Mutating a minibinder against a DUF177 domain-containing protein

The target is a DUF177 domain-containing protein from Bacteroidota.

Target sequence: MSVLKEFDIKFSGLKLGKHEFDYQLDKKFFEAFDYDEFDDADLKVKAVMDKKNNALDFDFALNGSVRVPCDLTMELFDLRLENKISLVVKFGDEYDDTQEDILIIPQGEHKVNVAQYLYELAVLAVPLKKVHPDVAAGKKGKDILKRLEDMSPGQTHSDQETQETDPRWDKLKNLLN

Starting binder: QLSESLRAEFVRMIAREIRMFRRLVKQFKENGDDESDEKYLRRMALKLFRQFMRRFRREIESQ

Predicted structure:
């Protein structure tokens, strides 16, 4: 609860035009979202809010690193992340965050909490493949493969594993169309 | 019986999760280049779904 309160932006007392806010997202931030894929996190976000008469135009830029296991070797490493998103906050009758780039908050609100969007900014910054740079360049993977060969008592298993279609994946694809 | 405020919160949770999945697929279309990337996309989507289900369960249990 209190971890997310620091992401309140009190905009009603600010003049029109651009305002900057700096945030740091650490492991506690992601724990508040029940996101357990990062062993550690050191991420910084620069938010630029352009306050207009009837809207707040946000640009968020993320840079930093997270500690994650390599998809090939399972070794923990620090993965550099960069991402940007934009958000338009508009004022209306009811709170509505169902649109992709638009947040609607009630007229008369004096603050907006941006934590959800910073969470999305960070999670979507993670590349699909998380491979240690040295493994990607061929520097470390040979060591690990050699250790695995040394642990095998002289026989390589050649069984082919087939990738099965997951019915939940098919349902997800339909929702995204 | 779910209250109206609790039902509204569930709708928002679902909408946020759909937004994340749509953005993930958009990144795949823009940066993905072959069939192997679909395997990693599927893994990421399943992880996000499992984490969503944990939050969803906890919200129900915390009433």
């Amino acid at each position: 609860m209190s971890v997310l309160k620091e992401f309140d932006i009190k905009f009603s007392g600010l003049k029109l035009g651009k305002h900057e806010f700096d945030y740091q997202l650490d492991k506690k931030f992601f724990e508040a979202f029940d996101y357990d894929e990062f062993d550690d996190a050191d991420l910084k976000v620069k938010a630029v809010m352009d306050k207009k008469n009837n809207a707040l135009d946000f640009d968020f830029a993320l840079n930093g690193s997270v500690r994650v296991p390599c998809d090939l070797t399972m070794e923990l490493f620090d993965l550099r992340l960069e991402n940007k998103i934009s958000l338009v906050v508009k004022f209306g009758d009811e709170y509505d965050d169902t649109q992709e780039d638009i947040l609607i908050i009630p007229q008369g609100e004096h603050k907006v909490n941006v934590a959800q969007y910073l969470y999305e900014l960070a999670v979507l910054a993670v590349p699909l493949k998380k491979v240690h740079p040295d493994v990607a360049a061929g520097k470390k993977g040979k060591d690990i493969l050699k250790r695995l060969e040394d642990m095998s008592p002289g026989q390589t298993h050649s069984d082919q594993e087939t990738q099965e279609t997951d019915p939940r994946w098919d349902k997800l694809k339909n929702l995204l169309n | 019986q779910l209250s109206e405020s609790l039902r509204a919160e569930f709708v928002r949770m679902i909408a946020r999760e759909i937004r994340m999945f749509r953005r993930l697929v958009k990144q795949f279309k823009e940066n993905g280049d072959d069939e192997s990337d679909e395997k990693y996309l599927r893994r990421m989507a399943l992880k996000l779904f499992r984490q969503f289900m944990r939050r969803f369960r906890r919200e129900i249990e915390s009433q």

Every structure here is a prediction, and every binding outcome is inferred from those structures rather than measured.

The first candidate, R16Y/M20N, is disfavored by the calculation. In the binder's first helix, Arg16 forms a salt bridge with target Asp97, and Met20 packs against target Tyr119, Glu120 and Val123. The mutant has no reliable pose, so losing the charge, losing the hydrophobic packing or both could be responsible.

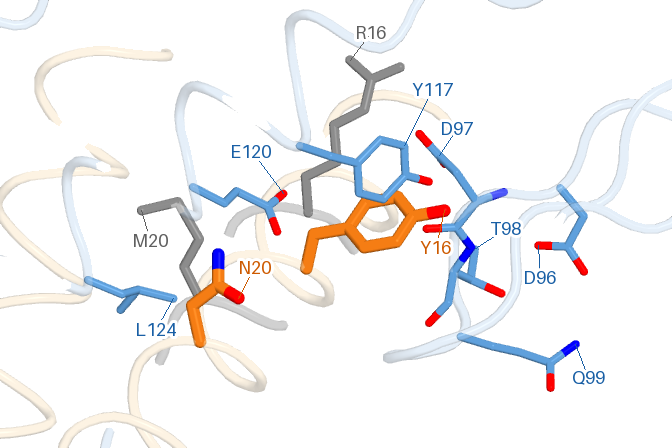
R16Y/M20N laid onto the earlier pose near target Asp97 and Glu120, with old side chains gray, new ones orange and target residues blue. Only one of the repeated predictions is pictured each time, with dashes for its possible hydrogen bonds; the text goes by what most predictions agree on, which may be fewer bonds.

With R16P/R42N, computed binding goes down. Again the model cannot place the binder confidently. Proline gives up the bridge to target Asp97 and tends to disrupt helices, which makes it a likelier cause than the loss of binder Arg42, a residue with no consistent target contact.

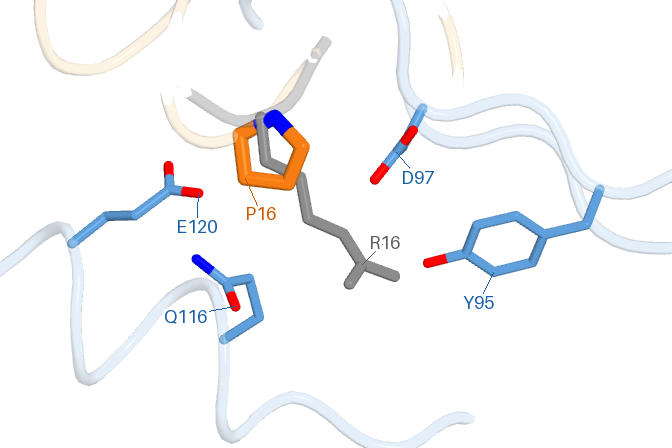
R16P beside target Asp97 and Gln116.

K39P/Q51N is predicted to be beneficial. Both sites are in the binder's second helix. Gln51 hydrogen-bonds to target Asp36 and Glu37, whereas the shorter Asn51 bonds to the target's Asp34 backbone and Tyr119, still resting against Tyr35. Position 39 has no lasting contact either way, and binder Met44 gains packing on target Leu128. The rearranged hydrogen bonds may help, though neither mutation is tested alone. Both enter the working design.

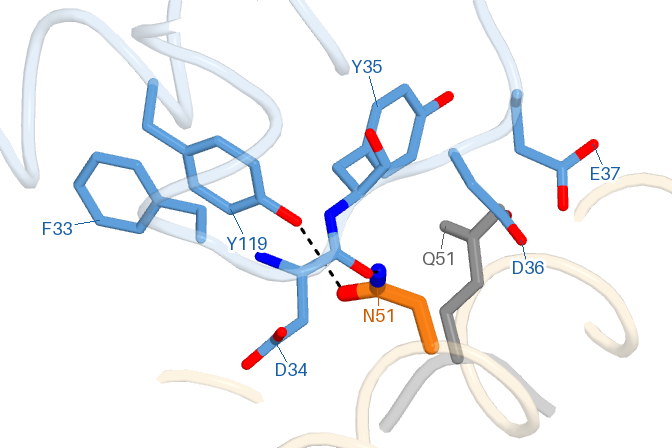
Q51N among target Asp34, Tyr35, Asp36, Glu37 and Tyr119.

The modelled interaction gets stronger with R16H/E38L. Binder His16 replaces the salt bridge with hydrogen bonds to the side chain and backbone of target Asp97, and packs on it and Gln116. A compact polar ring seems to suit this spot. In the second helix, Leu38 loses the contact Glu38 had with target Trp169, which binder Pro39 picks up. The pair is kept.

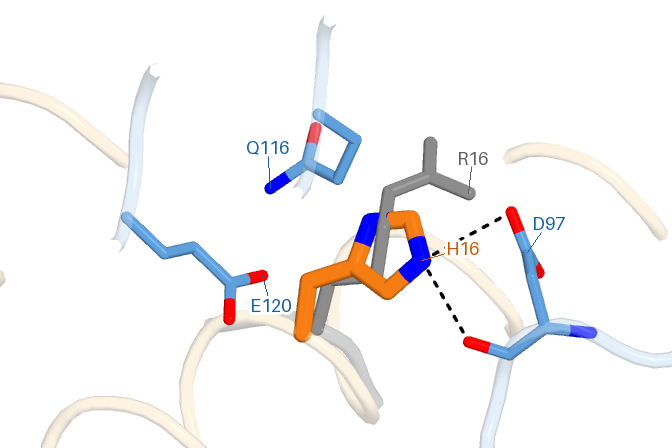
R16H next to target Asp97 and Gln116.

H16R/L46P is strongly disfavored by the calculation. No dependable pose emerges. Arginine at binder position 16 was compatible with the starting complex, so suspicion falls on Pro46. Leu46 has no regular target contact, but a proline in the middle of the second helix could distort the scaffold.

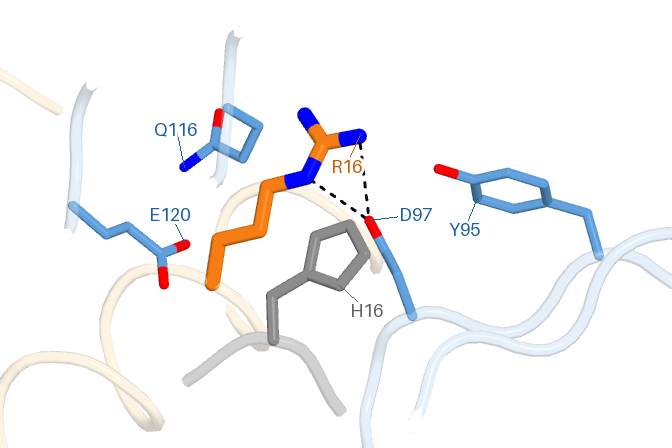
H16R with target Asp97 and Gln116 nearby.

R23V/R42T is predicted to be deleterious. Binder Arg23 forms salt bridges with target Glu100 and Asp101 and hydrogen-bonds to the Glu100 backbone. Valine keeps only the packing on target Leu124, where binder Met20 and Leu24 also gain contact. That apparently does not make up for the lost polar network, although Thr42 also gives up Arg42's contact with target Leu172.

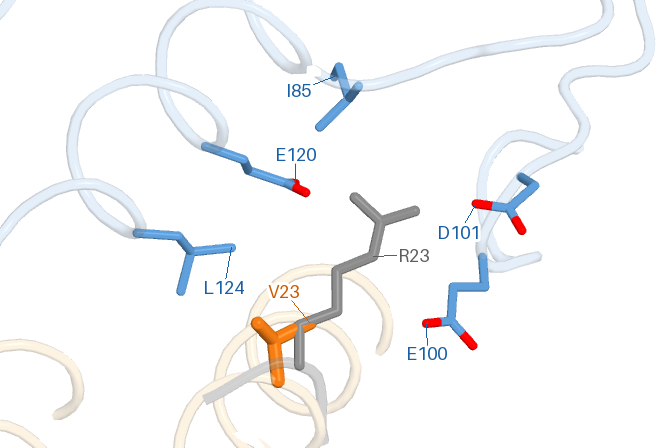
R23V facing target Glu100, Asp101 and Leu124.

For D33T/N51D, computed binding goes down sharply. Binder Asp33, in a loop, only grazes target Leu128, and threonine makes no stable contact. Asp51 loses the asparagine's backbone hydrogen bond and tyrosine packing, and puts a negative charge near target Asp36 and Glu37. Repulsion is a plausible cause. The pose moves, and the binder also loses its Arg23 bridge to Glu100 and its Pro39 contact with Trp169.

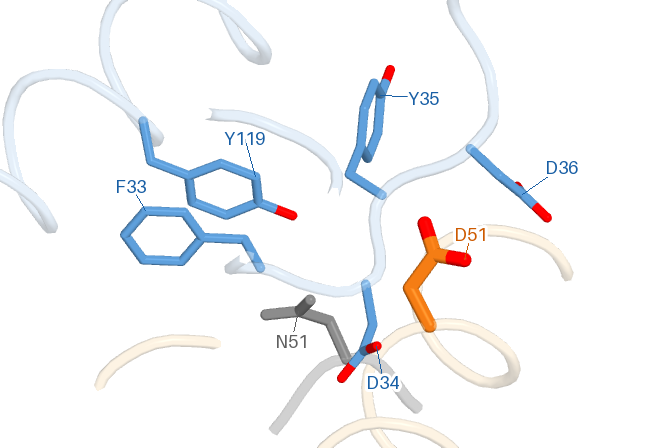
N51D near target Asp34, Tyr35 and Asp36.

The calculation favors R12L/R43D. In the first helix, Arg12 lies against target Asp97, while Leu12 packs on target Tyr95, a natural partner for a hydrophobic side chain. Binder Arg19 gains a bridge to Asp97, while Arg23 lacks its bridge to Glu100. In the second helix, Asp43 abandons Arg43's bridge to target Asp71 and its bond to the Leu128 backbone, so those evidently are dispensable. The contacts leave the source of the gain unclear. Both mutations carry forward.

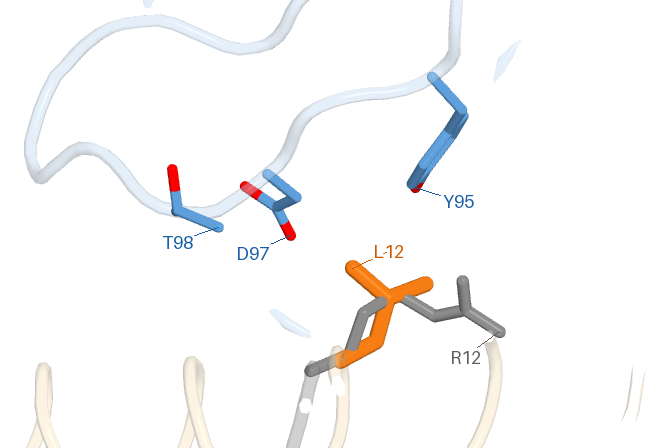
R12L beside target Tyr95 and Asp97.

The modelled interaction gets weaker with Y40E/R55K. These second-helix positions keep their partners on the target, Leu128 and Lys129 for position 40 and Phe33 and Asp34 for position 55. The contacts therefore do not explain the drop. Glutamate may sit poorly against a leucine, or lysine may pack less well than arginine's flat guanidinium group.

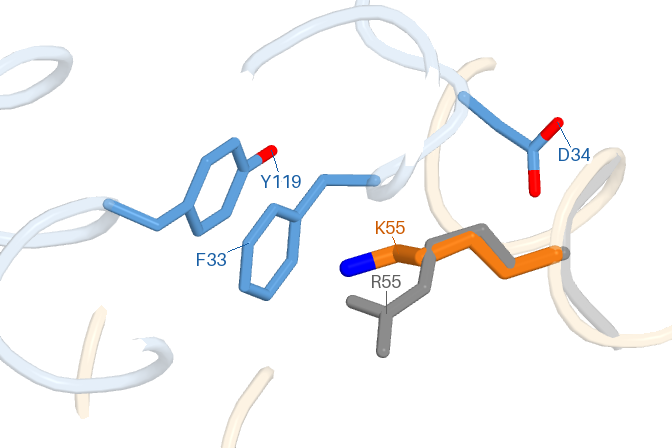
R55K by target Phe33 and Asp34, with the old binder laid onto the new pose.

L12R/L48M is predicted to be neutral. The restored Arg12 trades packing on target Tyr95 for a bridge to Asp97, which binder Arg19 loses. Binder His16 and Arg23 regain bonds to the Asp97 backbone and Glu100, respectively. Met48 drops Leu48's faint contacts with target Tyr35 and Val123. The exchanges appear to balance, which cautions against crediting leucine alone for the earlier gain. The working design is unchanged.

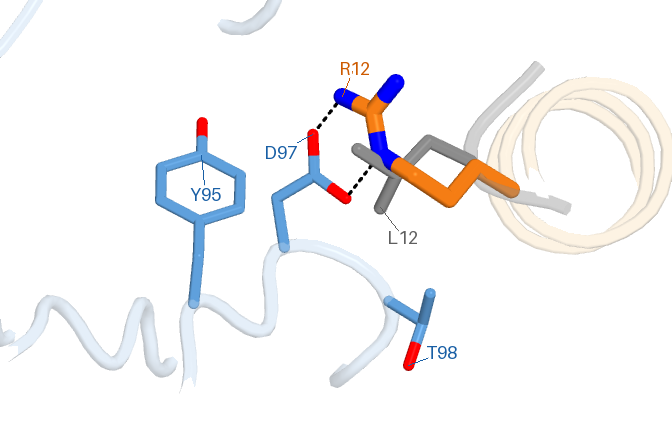
L12R alongside target Tyr95 and Asp97.

L41Y/K47N makes the modelled interaction much weaker. Binder Asn47 still touches target Glu37 but cannot keep Lys47's salt bridge, and a new one from binder Arg50 does not rescue the candidate. Tyr41 presses on target Leu128, which Leu41 only brushes, and binder Asp37 gains contact there while Phe28 loses it. Crowding, the lost charge or both may be at fault.

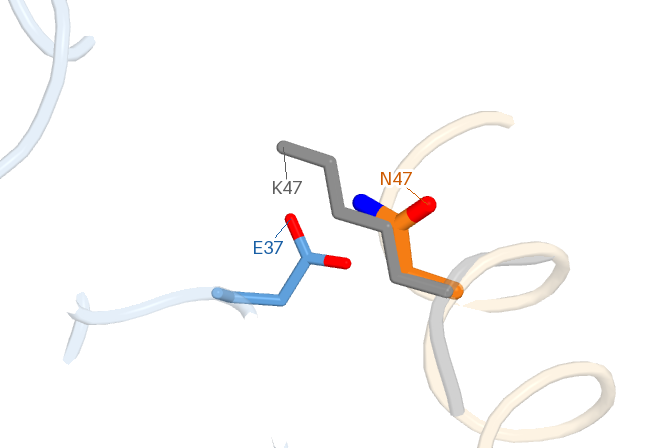
K47N opposite target Glu37, with the old binder laid onto the new pose.

Computed binding goes up with M44F/R58K. Binder Met44 packs only on target Leu128, while phenylalanine spans Val123, Val126 and Leu128. A broad, rigid ring plausibly covers this hydrophobic patch better. Farther along the second helix, Lys58 keeps the bridge to target Asp34 but loses Arg58's bond to the Ala32 backbone. Phe44 looks like the main contributor, though it is not isolated, and both join the working design.

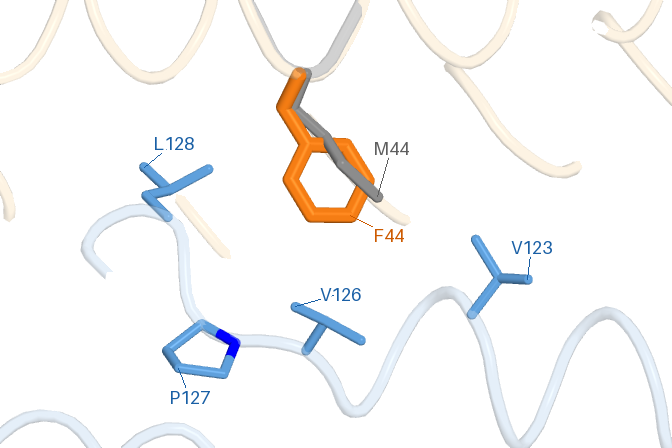
M44F against target Val123, Val126 and Leu128, with the old binder laid onto the new pose.

V25I/R54K leaves computed binding about level. In the first helix, Ile25 loses Val25's contact with target Leu176. In the second, Lys54 retains the bridge to target Asp36 but not Arg54's bond to the Asp34 backbone. The pose shifts, yet keeping the positive charge seems to be enough. Neither mutation is adopted.

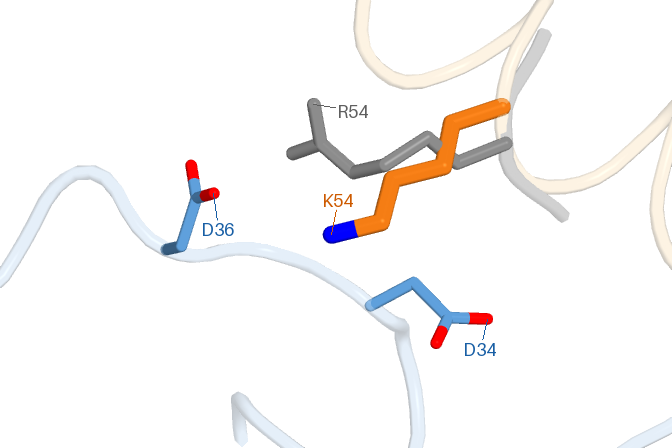
R54K near target Asp34 and Asp36.

The calculation neither favors nor disfavors H16R/Y40A, and it is set aside. Binder Arg16 bridges to target Asp97, hydrogen-bonds to Tyr95 and packs on Gln116. Ala40 still touches target Lys129 but no longer reaches Leu128. Unless the two effects cancel, arginine is a workable substitute for histidine and the tyrosine ring is not essential. This also supports blaming Pro46 for the H16R/L46P result.

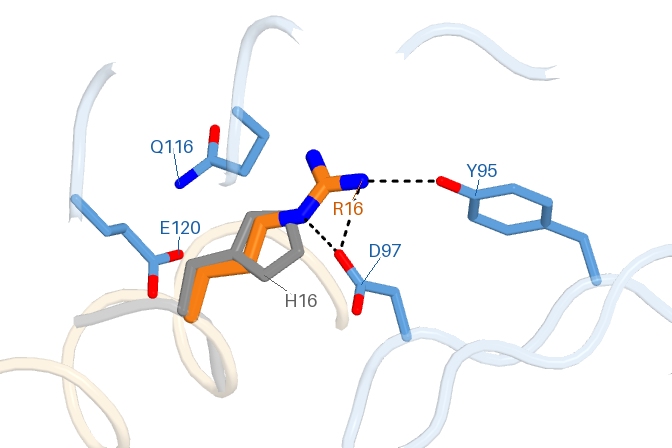
H16R among target Tyr95, Asp97 and Gln116.

I18V/L24A is predicted to be deleterious. Both mutations shrink first-helix side chains that have little direct role: Ile18 has no persistent target contact, and Leu24 only skims target Leu124 and Leu128. Yet the pose shifts. Binder Asp37 loses its bridge to target Lys129 and Phe44 loses Val126, while Tyr40 gains contact with Asp71. The larger residues may support the binder's own packing and so position its interface.

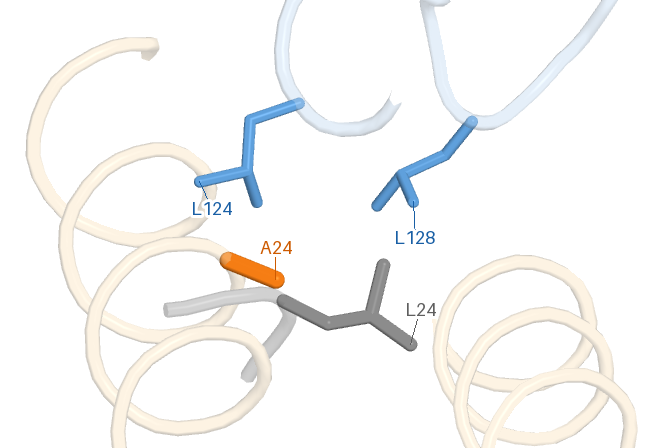
L24A near target Leu124 and Leu128.

With K26R/Y40L, the modelled interaction is essentially unchanged. Arg26 in the first helix adds a bridge to target Glu100, and Leu40 packs on target Leu128 and Lys129 as tyrosine does. The pose moves and binder Leu41 loses Leu128, so the extra salt bridge brings no net predicted benefit. The working design stays as it is.

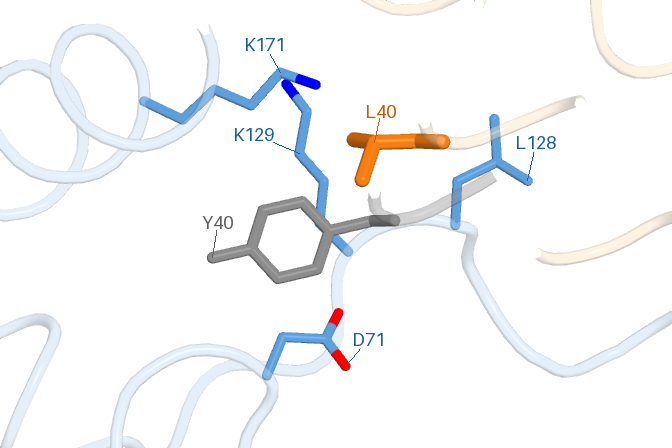
Y40L beside target Leu128 and Lys129.

The best design overall carries R12L/R16H/E38L/K39P/R43D/M44F/Q51N/R58K. Its interface is predicted with confidence, and its computed binding is far stronger than the starting binder's.

Final binder: QLSESLRAEFVLMIAHEIRMFRRLVKQFKENGDDESDLPYLRDFALKLFRNFMRRFRKEIESQ

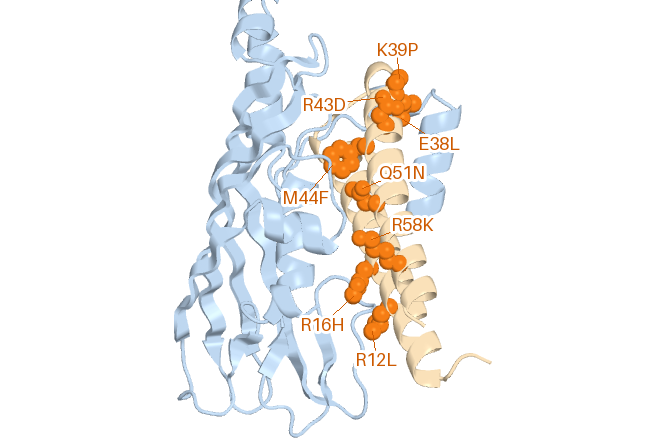
The final complex, with the target pale blue, the binder pale orange and the mutated side chains as orange spheres.

For this target, the predictions favor a hydrophobic center flanked by residues that complement two acidic loops. In the center, binder Met20 covers target Tyr119, Glu120 and Val123, and an aromatic Phe44 spans Val123, Val126 and Leu128. Binder Phe28, Tyr40 and Leu41 also meet Leu128, and Asp37 pairs with the adjacent Lys129. Leucine and alanine appear tolerated at position 40.

Around target Asp97, Glu100 and Asp101, the models favor cationic or hydrogen-bonding side chains on the first helix: histidine or arginine at 16, and arginine at 19 and 23. Position 12 accepts leucine or arginine. Along target Asp34 to Glu37, they favor positive charges at binder 47, 54 and 58, with Arg55 retained and a neutral asparagine at 51.

The predictions argue against proline at binder 16 or 46, acids at 40 or 51, removing the charge at 23 or 47, enlarging Leu41, and trimming Ile18 and Leu24. Proline is not ruled out everywhere, since Pro39 is retained. Because every candidate changes two residues, each of these single-position preferences remains an inference.